# Designing a minibinder against RuvC

A histidine sits on a loop just past a helix rich in leucine and methionine, marking this site on the crossover junction endodeoxyribonuclease RuvC of Orientia tsutsugamushi. A 63-residue minibinder faces it.

Target sequence: MIILGIDPSLVSTGWGVISISDSMVNYIDSGVIKTVSKDSLVLKLGNISLMIEKLITRFNPFHVAMEEVFINKNYSSSVTLIQARGAIMSVIGRYNIDFSEYAPNKIKKAIVGAGKAEKHQVQQMVKLLMHIKKAISKDESDALATAYTASVNQQIKII

Starting binder: DPDFPDEVERLLDSNGGRRVDVDAFFAVLDAHLDTLPWVSGEIRQPVKRQFYLRNRSRLRRSQ

Structure prediction before any mutation:
């Protein structure tokens, strides 16, 4: 069973693909969708949507997991994050794929446990859990952690 | 990567294709995880489970 995890951002959307087989978590692939800084908002969202659709058609995920938005401190960055999420969710909806969202603290708890683990430890733990020996970016590790959270916190429907 | 348990892979690879005793496997893995202060007790079990599941065909139960 294949899960696509997404860490949404207008500038740098992380994605990660894992498979779950008999409780074993396997890394499949990961990456980042970067937008061109001088492109209009409409073009940035269009590019994100196109790239998400390519991931869906390439990997054929049974489930998509996304990090929930955290809204309060920086209004303008919250607006662009919501817009990026909307562009991504519209594609997922067109493909009628099972979808879940997880709060940042739930993702952190699932991957590094309760306590005061530092942010960079999410990347270290993702690599350890999934046997990833190559370098991955923070955006990639956050997306993979989101996919992992879905694998352990949500009963996956009929496969 | 100093966080990745190379000792576990060396144990598995050094046994000439014979299955490794599961208790010896976990002893080596636990010794490595003890050197990682950011691996807490509650996340330790998921890590050990993934290492077991990934390598279970190369492991044998002790008598």
């Amino acid at each position: 069973m294949i899960i696509l995890g997404i860490d949404p951002s207008l500038v740098s959307t992380g994605w990660g693909v894992i498979s779950i087989s008999d409780s074993m978590v396997n890394y499949i692939d990961s990456g980042v969708i970067k937008t061109v800084s001088k492109d209009s908002l409409v073009l940035k969202l269009g590019n994100i949507s196109l790239m998400i659709e390519k991931l869906i058609t390439r990997f054929n995920p049974f489930h998509v997991a996304m990090e929930e938005v955290f809204i309060n401190k920086n209004y303008s960055s919250s607006v662009t994050l919501i817009q990026a999420r909307g562009a991504i969710m519209s594609v997922i909806g067109r493909y009628n794929i099972d979808f879940s969202e997880y709060a940042p603290n739930k993702i952190k708890k699932a991957i590094v446990g309760a306590g005061k683990a530092e942010k960079h430890q999410v990347q270290q733990m993702v690599k350890l859990l999934m046997h990833i020996k190559k370098a991955i970016s923070k955006d990639e590790s956050d997306a993979l952690a989101t996919a992992y959270t879905a694998s352990v916190n949500q009963q996956i429907k009929i496969i | 990567d100093p966080d990745f348990p190379d000792e576990v892979e060396r144990l598995l690879d050094s046994n000439g294709g014979r299955r490794v005793d599961v208790d010896a496997f976990f002893a080596v893995l636990d010794a490595h995880l003890d050197t990682l202060p950011w691996v807490s007790g509650e996340i330790r079990q998921p890590v050990k489970r993934q290492f077991y599941l990934r390598n279970r065909s190369r492991l044998r139960r002790s008598q």

All structures and mutation effects here are inferred from computed models, not measured. Each variant is built on and compared with the best design so far, called the reference. Residues numbered 22 to 26 or above 100 are the target's; all others named are the binder's.

## 1. Ile43 to Gln

Q: What follows from mutating Ile43 to Gln in the binder's third helix?

A: Predicted binding is about unchanged. Gln keeps isoleucine's packing against target Val112 and Met125, reaches Gly113 and hydrogen bonds to the Ile111 backbone. Binder Arg56 loses its salt bridge to Asp22, perhaps offsetting the gain. The starting design remains the reference.

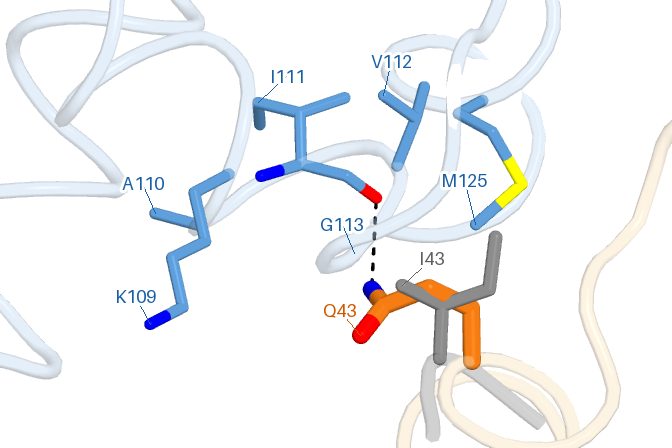
Ile43 to Gln, with the old side chain gray, the new one orange and target residues, including Ile111, Val112 and Met125, blue. Each close-up shows one of several predicted models, with close polar atoms joined by dashes; the description keeps to bonds found in a majority of the models.

## 2. Pro5 to Asn

Q: How does Pro5 to Asn, in the binder's opening loop, fare?

A: It scores below the reference. Proline only grazes target Leu128, whereas Asn hydrogen bonds to His131 and rests against Lys133. However, binder Asp1, Asp3 and Phe4 lose contacts with Lys127, Gln124 and His131, respectively. Proline's rigid ring may help hold this loop in shape.

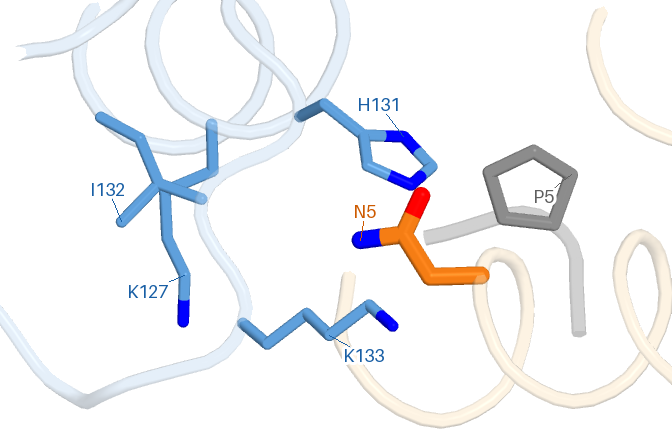
Pro5 to Asn beside target His131 and Lys133.

## 3. Val39 to Ile

Q: What does Val39 to Ile do in the loop before the third helix?

A: Predicted affinity stays level, so Val is kept. The extra carbon turns a glancing contact with target Met125 into real packing, but binder Glu42 lets go of Gly113 and Ala114, and Arg56 of Asp22.

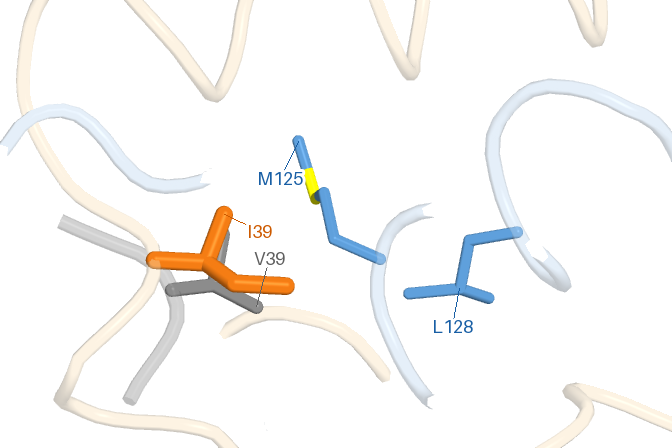
Val39 to Ile with target Met125 and Leu128.

## 4. Phe51 to Thr

Q: What is the effect of Phe51 to Thr in the third helix?

A: Predicted binding is greatly reduced. The phenyl ring lies against target Leu128, and with Thr the model cannot place the binder reliably. A short polar side chain probably cannot cover that hydrophobic surface.

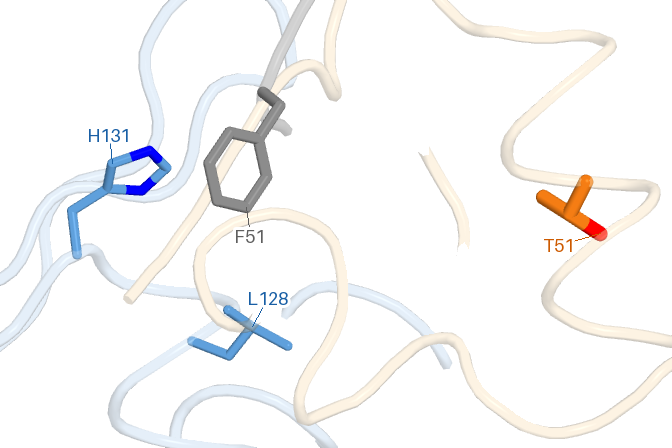
Phe51 to Thr with target Leu128 and His131.

## 5. Phe51 to Met

Q: And Phe51 to Met, at the same position?

A: Predicted affinity is lower. Met only brushes target Leu128, where Phe sits snugly, and the Glu42 and Arg56 contacts disappear, although binder Asp3 and Trp38 gain others. A flexible hydrophobic chain seems only a partial substitute for the ring.

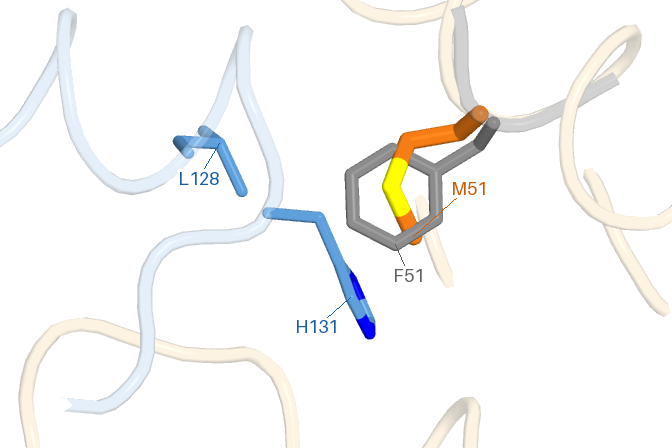
Phe51 to Met near target Leu128 and His131.

## 6. Arg54 to Leu

Q: One helical turn along, how does Arg54 to Leu compare?

A: The variant is far less likely to bind, by the model. Arg lies against target His131, while the Leu variant finds no dependable placement. Leucine may lack the reach or polarity this spot calls for.

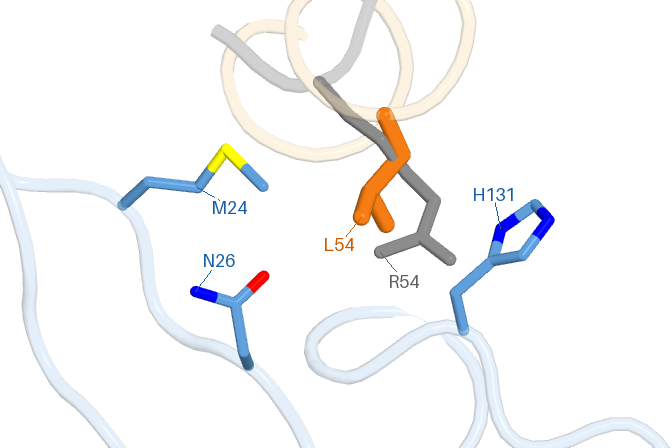
Arg54 to Leu with target Met24, Asn26 and His131.

## 7. Arg56 to Pro

Q: What comes of Arg56 to Pro, late in the third helix?

A: Predicted binding is reduced. The salt bridge to target Asp22 goes, and Pro makes no lasting contact. Variants 1 and 3 lose that bridge at no net cost, so the likelier cause is that proline, lacking a backbone NH, disturbs the helix.

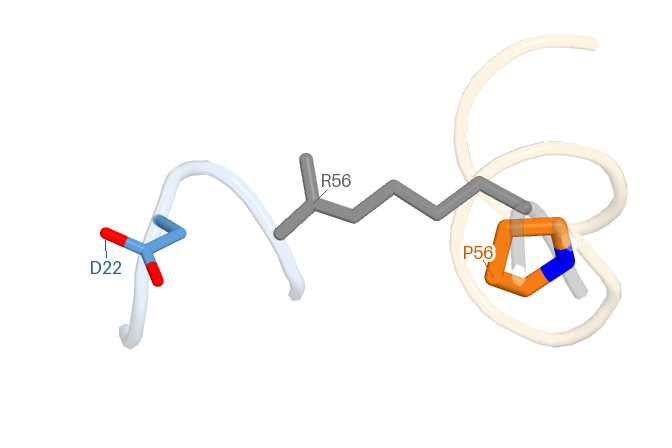
Arg56 to Pro with target Asp22.

## 8. Pro46 to Ala

Q: What comes of Pro46 to Ala, earlier in that helix?

A: Predicted binding is improved, and this variant becomes the reference. Both residues merely skim target Leu129 and Tyr148, so direct contact does not explain it. Alanine may let the helix settle differently: binder Ile43 now reaches Leu129 and Gln50 reaches Met24, though Glu42 and Arg49 lose contacts.

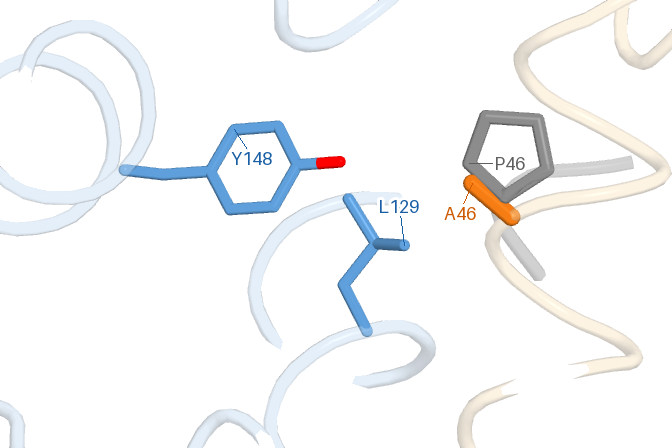
Pro46 to Ala near target Leu129 and Tyr148.

## 9. Phe4 to Trp

Q: With Ala46 in place, what does Phe4 to Trp do in the opening loop?

A: The variant scores level with the reference. Trp retains phenylalanine's contacts with target His131 and Lys133 and adds Leu128, but the larger ring brings no evident benefit and is not kept.

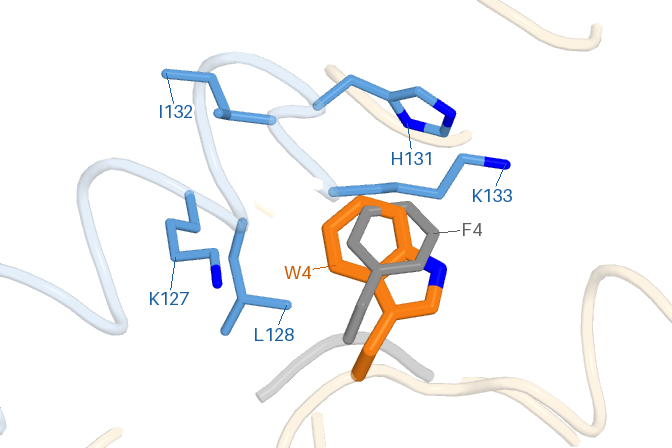
Phe4 to Trp with target Leu128, His131 and Lys133.

## 10. Phe4 to Leu

Q: How about Phe4 to Leu?

A: Predicted binding is again essentially unchanged, and Phe stays. Leu trades target His131 and Lys133 for Leu128, while binder Pro5 makes the opposite exchange. The loop appears able to rearrange and cover the same surface.

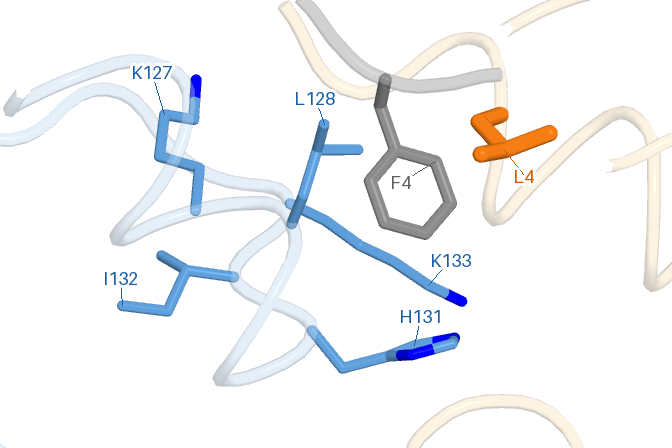
Phe4 to Leu with target Leu128, His131 and Lys133.

## 11. Arg54 to Asp

Q: Back on the third helix, what is the result of Arg54 to Asp?

A: Predicted affinity is much lower. In the current reference, Arg rests on target His131 and hydrogen bonds to it, to Asn26 and to the Val25 backbone. Asp yields no trustworthy complex, plausibly because its side chain is short and cannot donate hydrogen bonds.

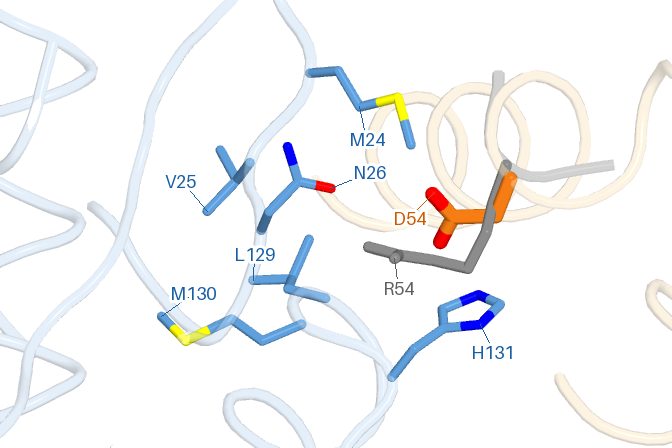
Arg54 to Asp near target Val25, Asn26 and His131.

## 12. Phe51 to Asp

Q: Where does Phe51 to Asp leave the design?

A: It scores far below the reference. Phe now contacts target His131 as well as Leu128, and with Asp the binder's position becomes uncertain. Burying a charge against leucine is probably costly, which fits hydrophobic Met being the least harmful replacement tried.

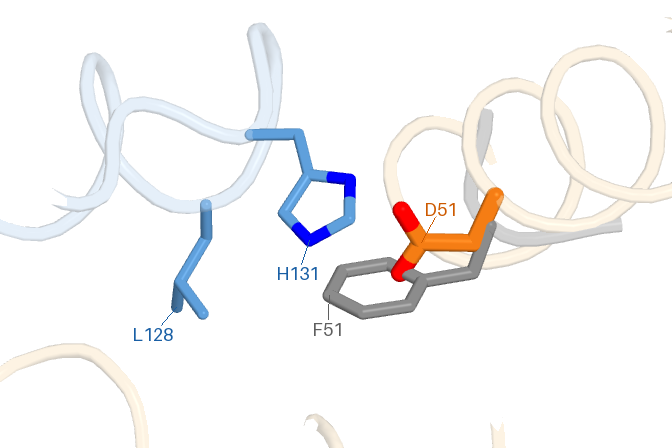
Phe51 to Asp beside target Leu128 and His131.

## 13. Arg54 to His

Q: What is the result of Arg54 to His?

A: Predicted affinity is higher, and His54 joins Ala46 in the reference. His gives up arginine's hydrogen bonds to target Asn26 and His131 but keeps the one to the Val25 backbone, and nestles against Met24, Asn26 and His131. In the opening loop, binder Phe4 gains Ile132 and Asp1 bonds to the Ala135 backbone. A compact ring that both packs and hydrogen bonds may offer what Leu and Asp cannot.

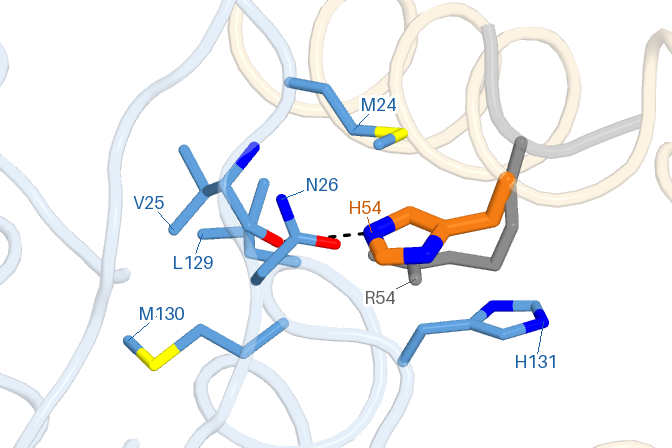
Arg54 to His with target Met24, Val25, Asn26 and His131.

## 14. Phe4 to Thr

Q: How does this reference respond to Phe4 to Thr?

A: The variant is less likely to bind, by the model. Phe lies along target His131, Ile132 and Lys133, whereas Thr hardly reaches the target. Binder Arg58 also comes near the like-charged Lys133. Since Trp and Leu are tolerated, hydrophobic bulk seems to matter here.

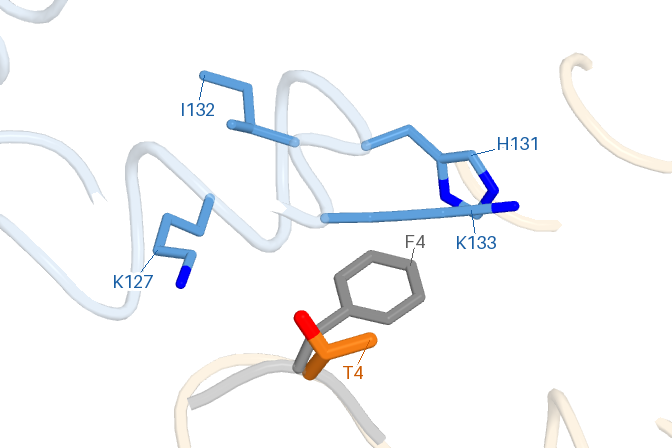
Phe4 to Thr near target His131, Ile132 and Lys133.

## 15. Glu9 to Ser

Q: What does Glu9 to Ser do in the first helix?

A: Predicted binding holds steady, and the reference stands. Ser loses the salt bridge to target Lys133 and has no stable contact of its own. The bridge may be worth little, or binder Asp1 may compensate by settling against Lys133.

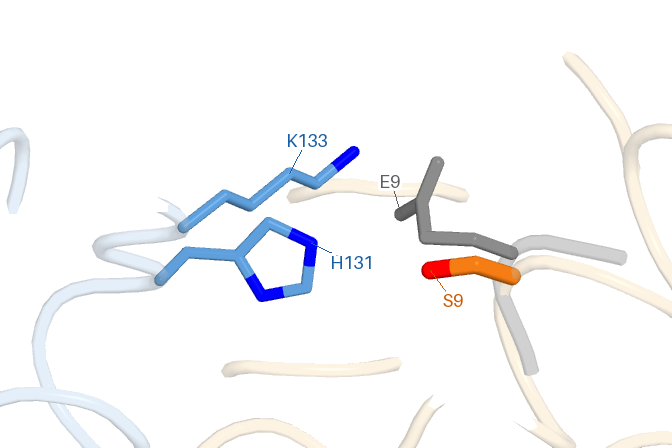
Glu9 to Ser with target His131 and Lys133.

## 16. Asp3 to Tyr

Q: How does Asp3 to Tyr, in the opening loop, compare?

A: It scores about the same and is not carried forward. Asp touches target Gln124 and Lys127, while Tyr keeps only Gln124. Tolerance of so different a side chain suggests that this position contributes little.

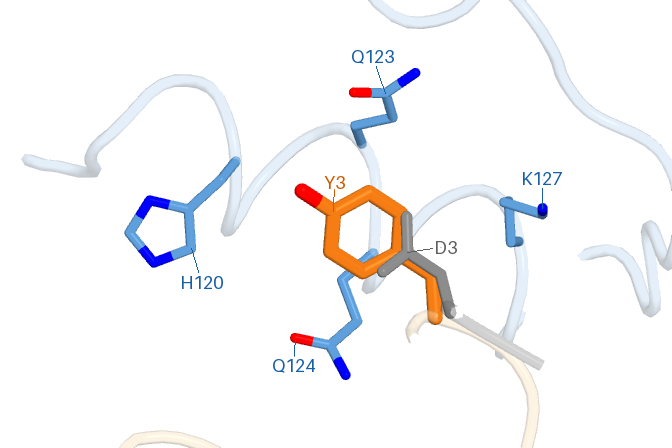
Asp3 to Tyr near target Gln124 and Lys127.

## 17. Val47 to Phe

Q: What follows from Val47 to Phe, midway along the third helix?

A: Predicted binding is sharply reduced. Val fits against target Leu128 and Leu129, while Phe meets Met125 and Leu128. Binder Ile43 also loses Leu129, and Pro5 loses Leu128. The ring is probably too large, pushing its neighbours off the hydrophobic patch.

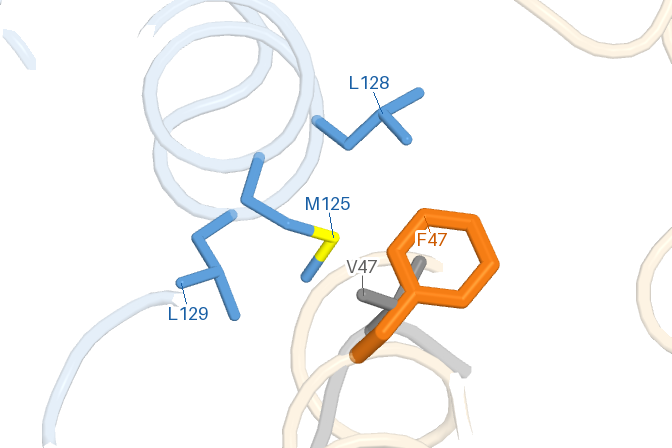
Val47 to Phe with target Met125, Leu128 and Leu129.

## 18. Ile43 to Gln

Q: What follows from Ile43 to Gln on the present reference?

A: The variant scores above the reference and replaces it. Gln gives up isoleucine's packing with target Met125 and Leu129, stays against Ile111 and Val112, and hydrogen bonds to the backbones of Ala110 and Ile111. Binder Val47 picks up Met125. The same mutation is neutral in variant 1, so Ala46, His54 or both may position the amide more favorably.

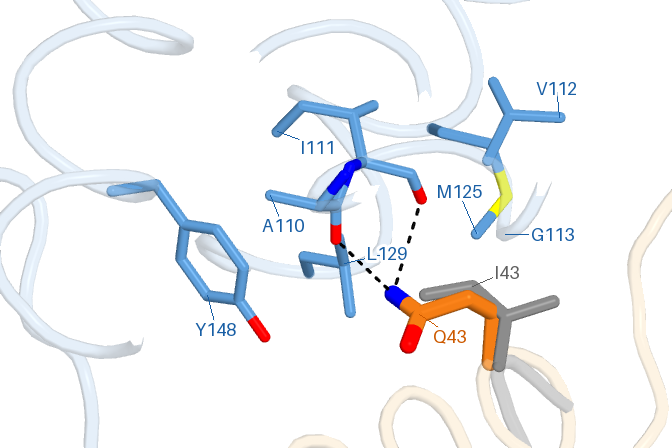
Ile43 to Gln with target Ala110, Ile111, Val112 and Met125.

## The resulting design

The best design carries Ile43 to Gln, Pro46 to Ala and Arg54 to His. It scores far above the start, and its interface is predicted with confidence.

Final binder: DPDFPDEVERLLDSNGGRRVDVDAFFAVLDAHLDTLPWVSGEQRQAVKRQFYLHNRSRLRRSQ

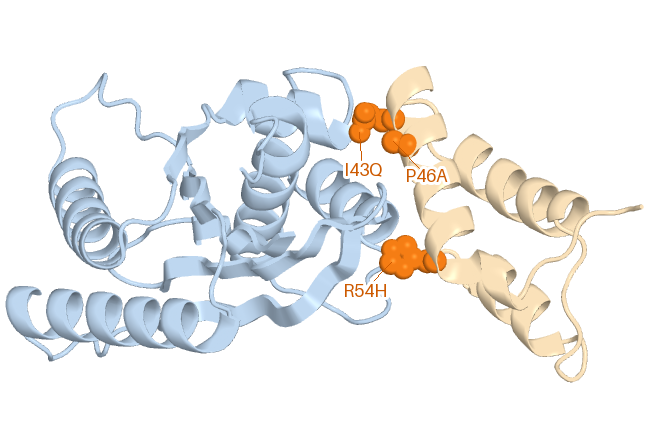
The whole final complex, with the target pale blue, the binder pale orange and the mutated side chains as orange spheres.

## What this target wants

The predictions favor a binder helix laid across target Met125, Leu128 and Leu129, with a small hydrophobic side chain at position 47, an aromatic ring at 51 and alanine rather than proline at 46. Polar side chains flank this core and bond to the target's backbone: Gln43 to Ala110 and Ile111, His54 to Val25, and the untested Gln50 to Ser23 and Val25. His54 also packs against target His131.

In the opening loop, the predictions favor proline at 5 and a bulky hydrophobic residue at 4, while positions 3, 9 and 39 tolerate the mutations tried. They argue against proline at 56, a large ring at 47, short polar residues at 4 or 51, and Leu or Asp at 54.